# Substitutions in a minibinder against a heptose phosphate adenylyltransferase

A leucine on an exposed strand offers a binder both a hydrophobic side chain to cover and a backbone to pair with. It belongs to the target, D-glycero-beta-D-manno-heptose 1-phosphate adenylyltransferase from unclassified Gammaproteobacteria.

Target sequence: MQLKNNKNISDIDTLKSICKKHQSDNKKIILTNGCFDILHAGHTYLLNEAKKLGDILVVAINTDDSIKKIKSKDRPINKLSDRSYVLSCLNSVDYIISFDEETPEKLICNLLPDILVKGEDYKGKHIAGEECLQKNGKKIILIQLIKSNSTTSIVNKIREKD

Starting 80-residue minibinder: MTEDEKIMDALTVKDKQSLLSDLKLLRKMPPGAYIYGQSQKTGEKYELKVTKENLLKQIKYLESALIAAGVKVKPTSDNN

Structure prediction before any mutation:
Amino acid sequence: MQLKNNKNISDIDTLKSICKKHQSDNKKIILTNGCFDILHAGHTYLLNEAKKLGDILVVAINTDDSIKKIKSKDRPINKLSDRSYVLSCLNSVDYIISFDEETPEKLICNLLPDILVKGEDYKGKHIAGEECLQKNGKKIILIQLIKSNSTTSIVNKIREKD
Amino acid sequence: MTEDEKIMDALTVKDKQSLLSDLKLLRKMPPGAYIYGQSQKTGEKYELKVTKENLLKQIKYLESALIAAGVKVKPTSDNN
């Protein structure tokens, strides 16, 4: 059974048109990206804080193949359709789009959100899309993280409890 | 409308919308955040660490500017 929702956008040109219409109405487009494999409080905190900074939150989510390029072959735990459906149920999330590349740089530079939000763990690290955003007067905001579990730490805890 | 009136109207609308957008953002900004931007006037790239003090100062500045421009805004209290 395929899960359907109105927040999942498969076509970047469609999403770009939606975002441009919002921007013409003086609405701020916020984007964040991630795998969102096993959802946890760190994820939901970041998404809620990102949404507060603007009007429309777009989540760029890695495809299963994209995750396999940057993590191990036994990842993701949850397939894209499931991860996207879980995200779509969050009040903070307005649109979801997937990307196949190792980084969302191409997507970010095509879409040009008004604010890219990342966690503070990116302080001092390369941020995909930084150059194109800044040249276009867009902002990057790093938000302080809460202590929470990662997918890896959750899996390890489960294995340790055997 | 004269050209001067058109210029003032365009500037006032632009200034009011820009100030309101900035105020909305600052009121929602969590302390401890970092903002990375680039000045569109000078081209200077910058990193700003957001503190409670610099947030409040900027919020109050924008509120005063909007009130002086005749926009109704609820001012932020000076009390802790």

All structures here are computed, and each effect on binding is predicted from them rather than measured.

Target residues are labelled as such; all others are the binder's. At the start, Y34 and Y36 in strand 1 pair with the backbone of target L142 and I140, while L25 and M29 in helix 2 rest against target L53. Each design is made from and compared with the template, the best design so far. Its substitutions carry forward only if it comes out ahead.

## G32->Y

Problem: What does a tyrosine do in place of this loop glycine?

Solution: G32->Y is predicted to weaken binding. The glycine grazes target Q144, and the variant cannot be placed reliably on the target. The loop may need glycine's small size or flexibility.

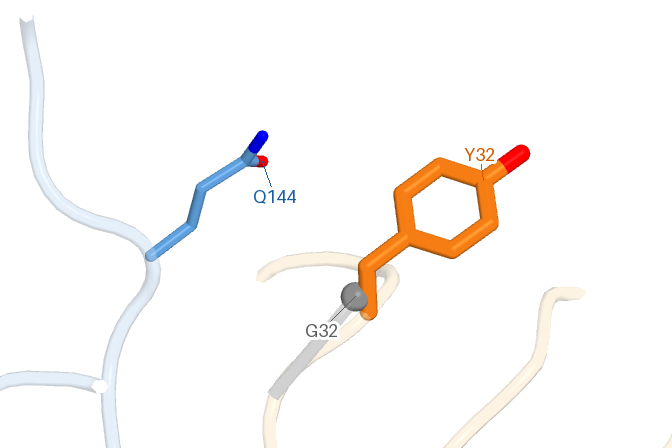
G32->Y beside target Q144, with the old side chain in gray, the new in orange and target residues in blue. In every panel, a dashed line is a polar contact in that particular model; the description keeps to bonds found in a majority of the models.

## S21->K

Problem: How does a lysine fare here in helix 2?

Solution: S21->K comes out far behind in the prediction. The serine lightly touches target K28, whereas the variant has no dependable binding position. Repulsion between the two lysines is a plausible cause.

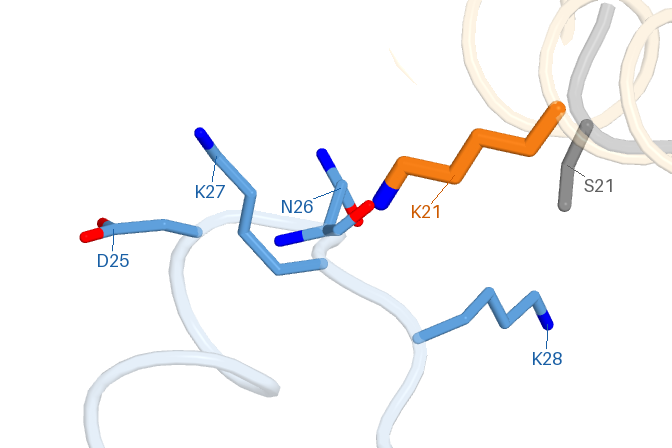
S21->K laid onto the template's pose, near target D25, N26, K27 and K28.

## Y46->F

Problem: What follows from removing this hydroxyl in strand 2?

Solution: With Y46->F, the modelled interface deteriorates. The tyrosine has only marginal contact with target K139, and the variant's placement is uncertain, so the contacts do not explain the loss.

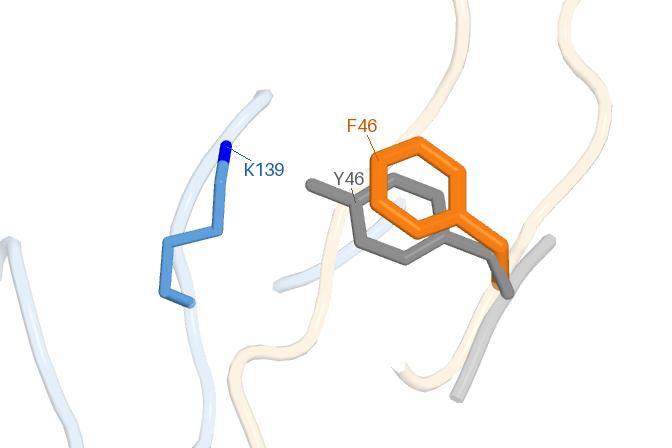
Y46->F laid onto the template's pose, near target K139.

## K45->I

Problem: Isoleucine generally suits strands, so how does it do in strand 2?

Solution: K45->I is predicted to weaken binding greatly. The lysine forms a salt bridge with target E131, which isoleucine cannot make. That loss may be why no convincing complex emerges.

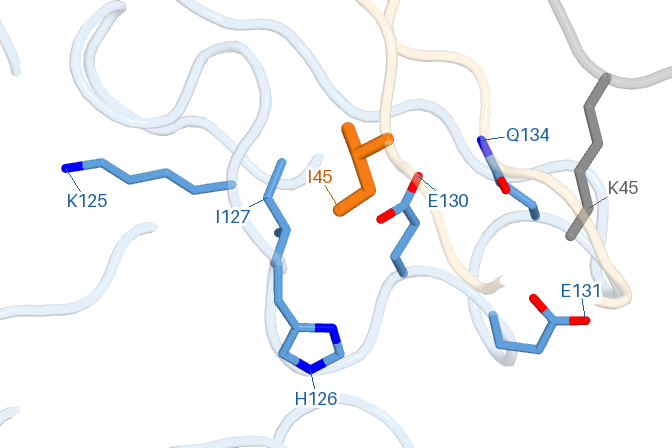
K45->I laid onto the template's pose, near target I127, E130, E131 and Q134.

## P30->I + A33->T + E47->Y

Problem: What happens when the loop and both strands change together?

Solution: The design falls far behind in the prediction and lacks a reliable pose. In the template, P30 skims target E49, L53 and I143, A33 skims target I141 and L142, and E47 forms a salt bridge with target K123. Losing that charge pair is a likely cost, though its effect is not isolated.

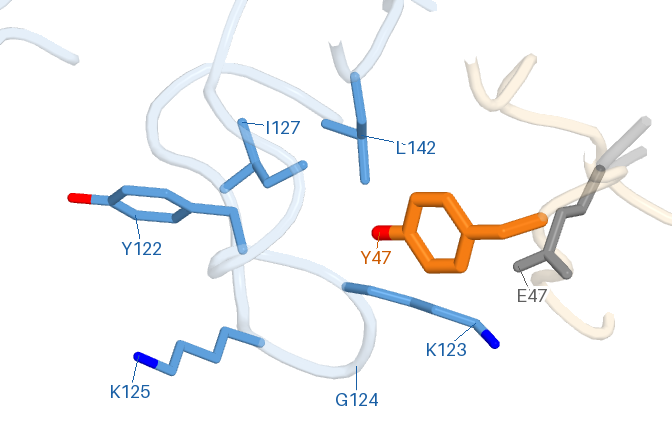
E47->Y near target Y122, K123, I127 and L142.

## P30->L + Y46->K

Problem: How does a loop leucine combine with a lysine in strand 2?

Solution: The modelled interface deteriorates sharply. Both original residues touch the target only lightly, and the variant's contacts are uncertain. K46 might repel target K139, but the loss of proline could also matter.

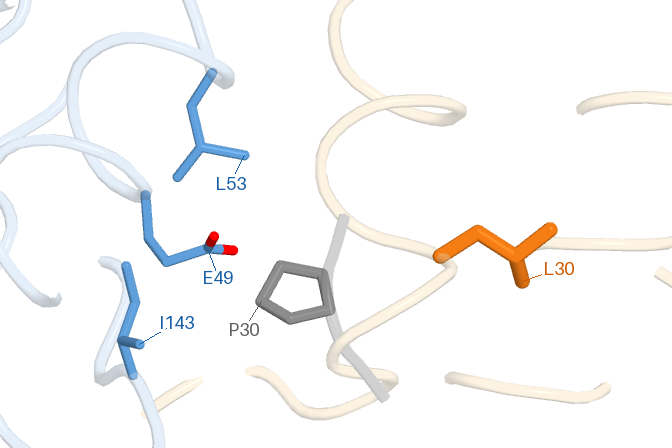
P30->L laid onto the template's pose, near target E49, L53 and I143.

## A33->F + Q40->H + Y46->Q

Problem: What comes of changing both strands and the loop between them?

Solution: Predicted binding is much weaker, with no trustworthy pose. In the template, Q40 hydrogen-bonds to the backbone of target Q134 and lies against target G137. Histidine may not reproduce that fit, and F33 may crowd target I141 and L142. Neither effect can be separated from replacing Y46 near target K139.

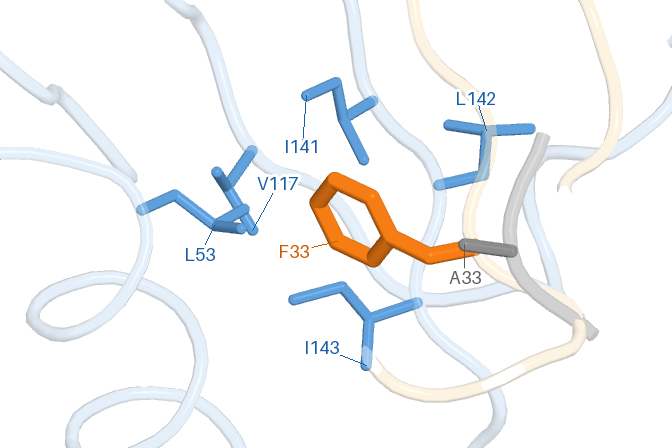
A33->F laid onto the template's pose, near target L53, I141, L142 and I143.

## Y34->M

Problem: How does a flexible side chain compare with a ring in strand 1?

Solution: Y34->M comes out far behind in the prediction. The tyrosine lies against target K123 and L142 and pairs with the latter's backbone; the variant finds no clear placement. Methionine has the same backbone groups, which suggests that the tyrosine side chain helps seat the strand.

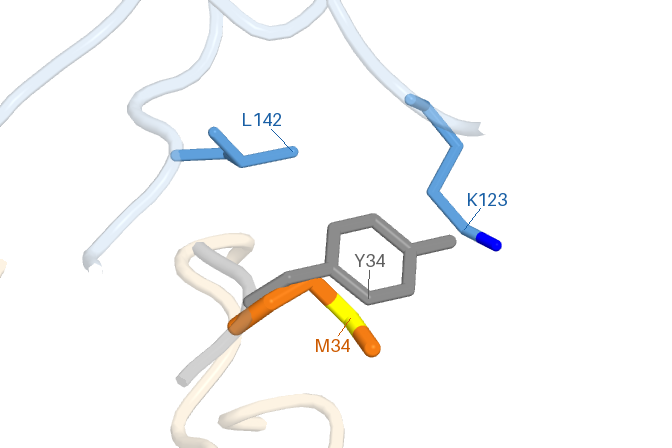
Y34->M laid onto the template's pose, near target K123 and L142.

## P31->I

Problem: What is the effect of trading this loop proline for isoleucine?

Solution: P31->I is predicted to strengthen binding, and this design becomes the template. Both residues merely brush target Q144, so contacts do not explain the gain. Removing proline's ring may let the loop relax.

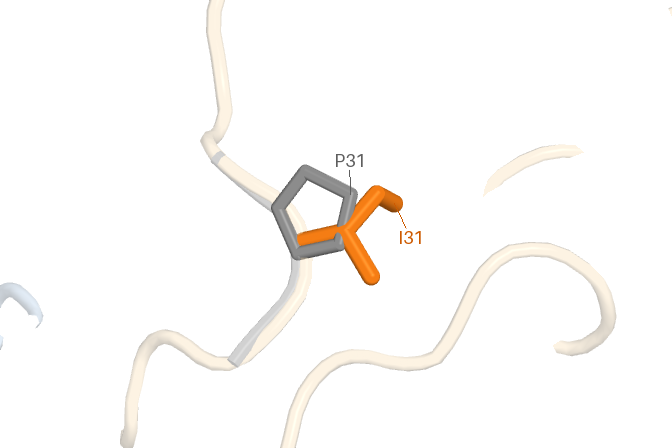
P31->I, with no target residue close enough to be drawn.

## A10->Q + P30->M + G37->S

Problem: How do larger residues fare in helix 1, the loop and strand 1?

Solution: Together they greatly weaken predicted binding and leave the pose in doubt. In the template, A10 rests against target K139, P30 skims the patch around target L53, and the G37 backbone hydrogen-bonds to target Q134. Added bulk could disturb any of these.

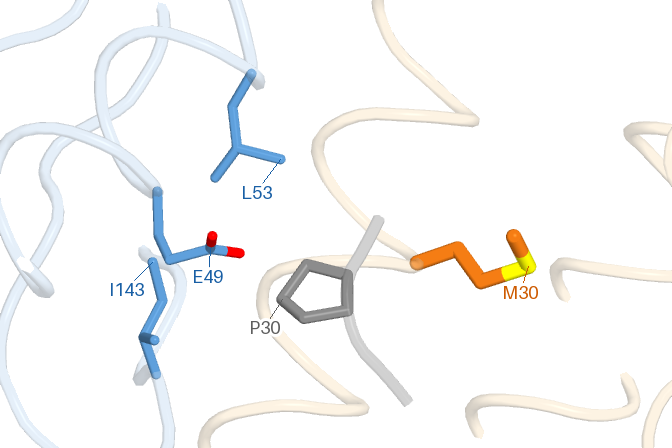
P30->M laid onto the template's pose, near target E49, L53 and I143.

## A10->E + I31->S

Problem: What do an acid in helix 1 and a serine in the loop bring?

Solution: The pair comes out behind in the prediction. E10 loses alanine's contact with target K139 and forms no salt bridge, while S31, like isoleucine, grazes target Q144. Elsewhere, S21 gains a hydrogen bond to target K28 and L25 meets target I141, apparently without compensating.

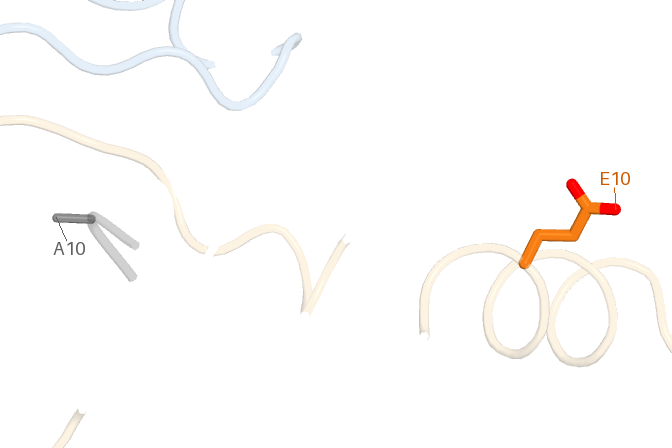
A10->E, with the old binder laid onto the new pose and no target residue near enough to draw.

## G32->S + Q40->Y

Problem: What happens when the loops at both ends of strand 1 gain hydroxyl groups?

Solution: The modelled interface deteriorates badly, leaving no reliable pose. The template's G32 has no lasting target contact, but Q40 engages target Q134 and G137. Losing either glutamine's hydrogen bond or glycine's freedom could be responsible.

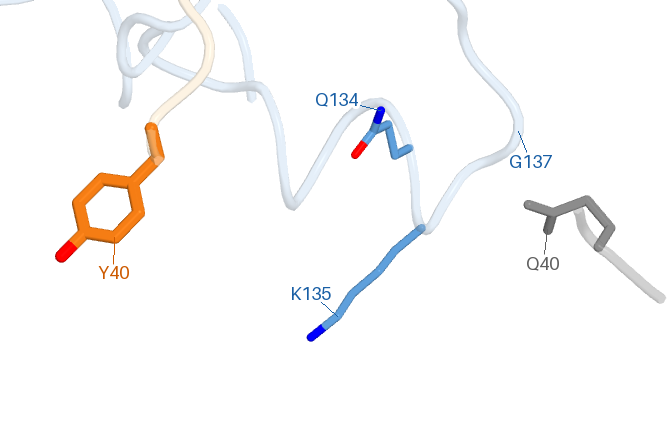
Q40->Y laid onto the template's pose, near target Q134, K135 and G137.

## D9->Y + G32->N

Problem: How does a tyrosine in helix 1 combine with a loop asparagine?

Solution: This design is predicted to bind far more weakly. D9 only brushes target K139, G32 has no regular partner, and the variant's placement is unclear. Contacts explain little, although the result again fits a preference for glycine at position 32.

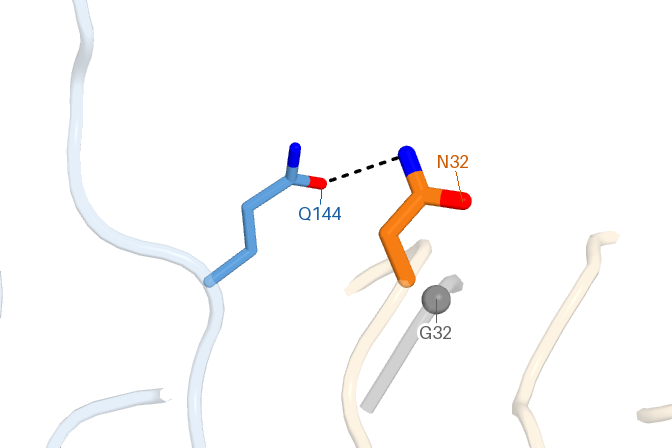
G32->N beside target Q144.

## K28->R

Problem: Does exchanging one positive residue for another in the binder's helix 2 matter?

Solution: K28->R leaves predicted binding about unchanged and is not kept. Both side chains lie against target K52, so arginine seems to do the same job.

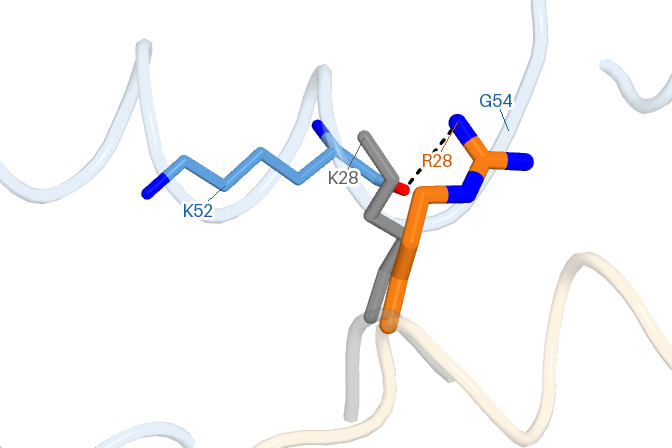
Binder K28->R near target K52 and G54.

## M8->F + M29->Y + K41->R

Problem: What results from an aromatic residue in each of helices 1 and 2, plus a loop arginine?

Solution: The modelled interface improves greatly, and all three substitutions enter the template. M29 lies against target L53 and I141, whereas Y29 meets target K52. Positions 8 and 41 have no lasting target contact before or after.

Elsewhere, S18 gains a hydrogen bond to target K139, L19 settles against that lysine, and S21 hydrogen-bonds to target K28. Binder K28 loses its packing with target K52, as does Y34 with target L142. Helix 2 may sit more favorably, but no single substitution can take the credit.

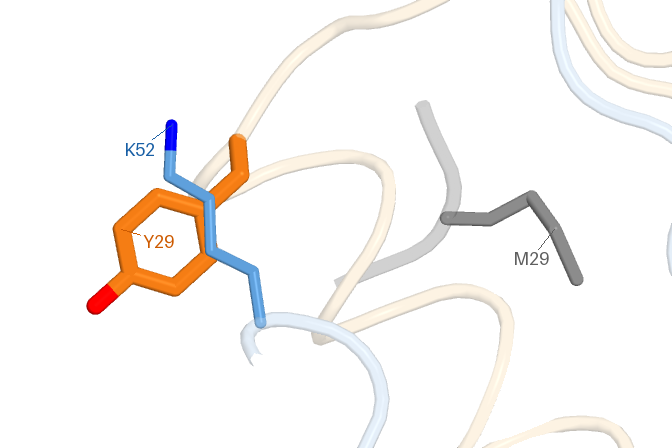
M29->Y near target K52, with the old binder laid onto the new pose.

## G32->Y + Q40->H

Problem: How do these two loop substitutions fare on the new template?

Solution: They come out far behind in the prediction. G32 now makes a backbone hydrogen bond with target Q144; Y32 trades it for a hydrogen bond to target E120 and packing with both residues. H40 loses glutamine's bond to target Q134 and only skims that region. Y34 regains packing with target L142, but I31 leaves target E49. The lost bonds to the target's backbone probably outweigh the new contacts.

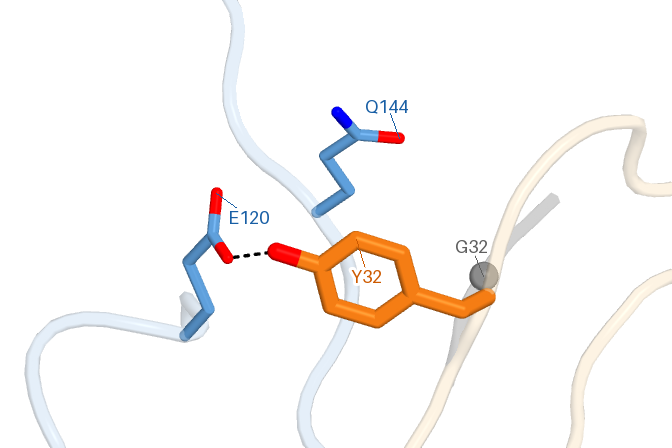
G32->Y near target E120 and Q144.

## I31->Q

Problem: What does a polar side chain do at this loop position?

Solution: I31->Q comes out about level in the prediction, so isoleucine stays. In this template I31 nestles against target Y45, E49 and I143, whereas Q31 lies against target Q144. Y29 gains contact with target E49 and Y34 with target E120, but G32 loses its backbone bond to target Q144. These changes seem to cancel.

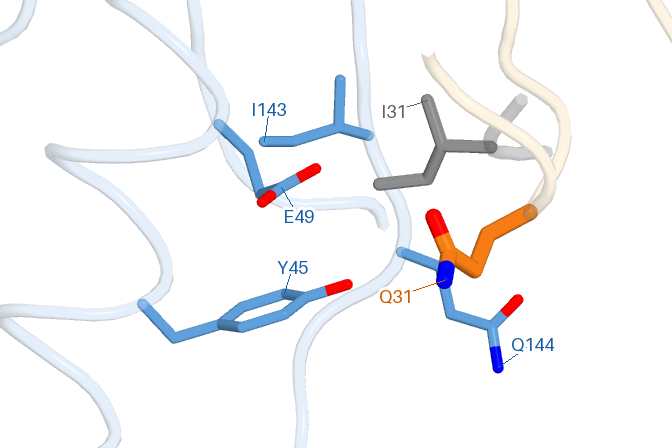
I31->Q near target Y45, E49, I143 and Q144.

## Y29->Q + P30->K

Problem: What happens with a glutamine closing helix 2 and a lysine opening the loop?

Solution: The pair is predicted to strengthen binding and is kept. Q29 retains tyrosine's contact with target K52, reaches target L53, and hydrogen-bonds to both backbone and side chain of target E49. D22 also gains packing with target I141. Neither P30 nor K30 holds a target contact here. The amide's bonds are a plausible source of the gain, though K30 may contribute indirectly.

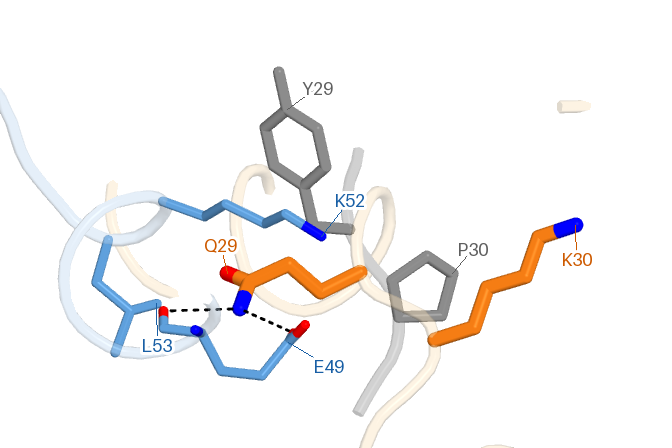
Y29->Q + P30->K near target E49, K52 and L53.

## The best design

Final sequence: MTEDEKIFDALTVKDKQSLLSDLKLLRKQKIGAYIYGQSQRTGEKYELKVTKENLLKQIKYLESALIAAGVKVKPTSDNN

This design carries M8->F + M29->Q + P30->K + P31->I + K41->R. It comes out far ahead of the start in the prediction, and its interface is modelled with confidence.

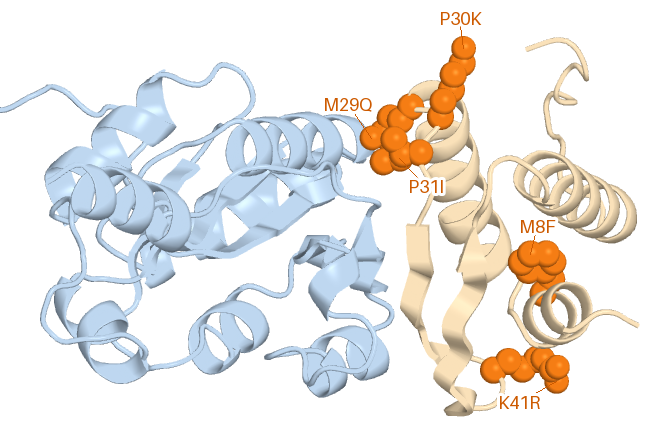
The final complex, with the target in pale blue, the binder in pale orange and side chains that differ from the start as orange spheres.

## What this target wants from a binder

The predictions favor a strand that pairs with the target's backbone: G32, Y34 and Y36 bond to target Q144, L142 and I140. Every design replacing G32 falls behind, and tyrosine is preferred to methionine at position 34. At the strand's other end, G37, Q38 and Q40 hold the region around target Q134 and K135. Glutamine appears to suit position 40 better than a ring does, although that position never changes alone.

Along helix 2, the predictions favor leucines at positions 25 and 26 against target L53, flanked by polar residues. S18, S21 and the acidic D22 engage target K28 and K139, while the amide of Q29 meets target E49. L19 and I35 add nonpolar packing around target K139. Position 31 accepts isoleucine or glutamine, and binder position 28 lysine or arginine.

In strand 2, they favor keeping Y46, an acid at position 47 opposite target K123, and lysine at position 45, though K45 ends up against target Q134 without its original salt bridge. They argue against crowding the loops around strand 1, trading backbone hydrogen bonds for side-chain bulk, and placing a positive charge beside target K28.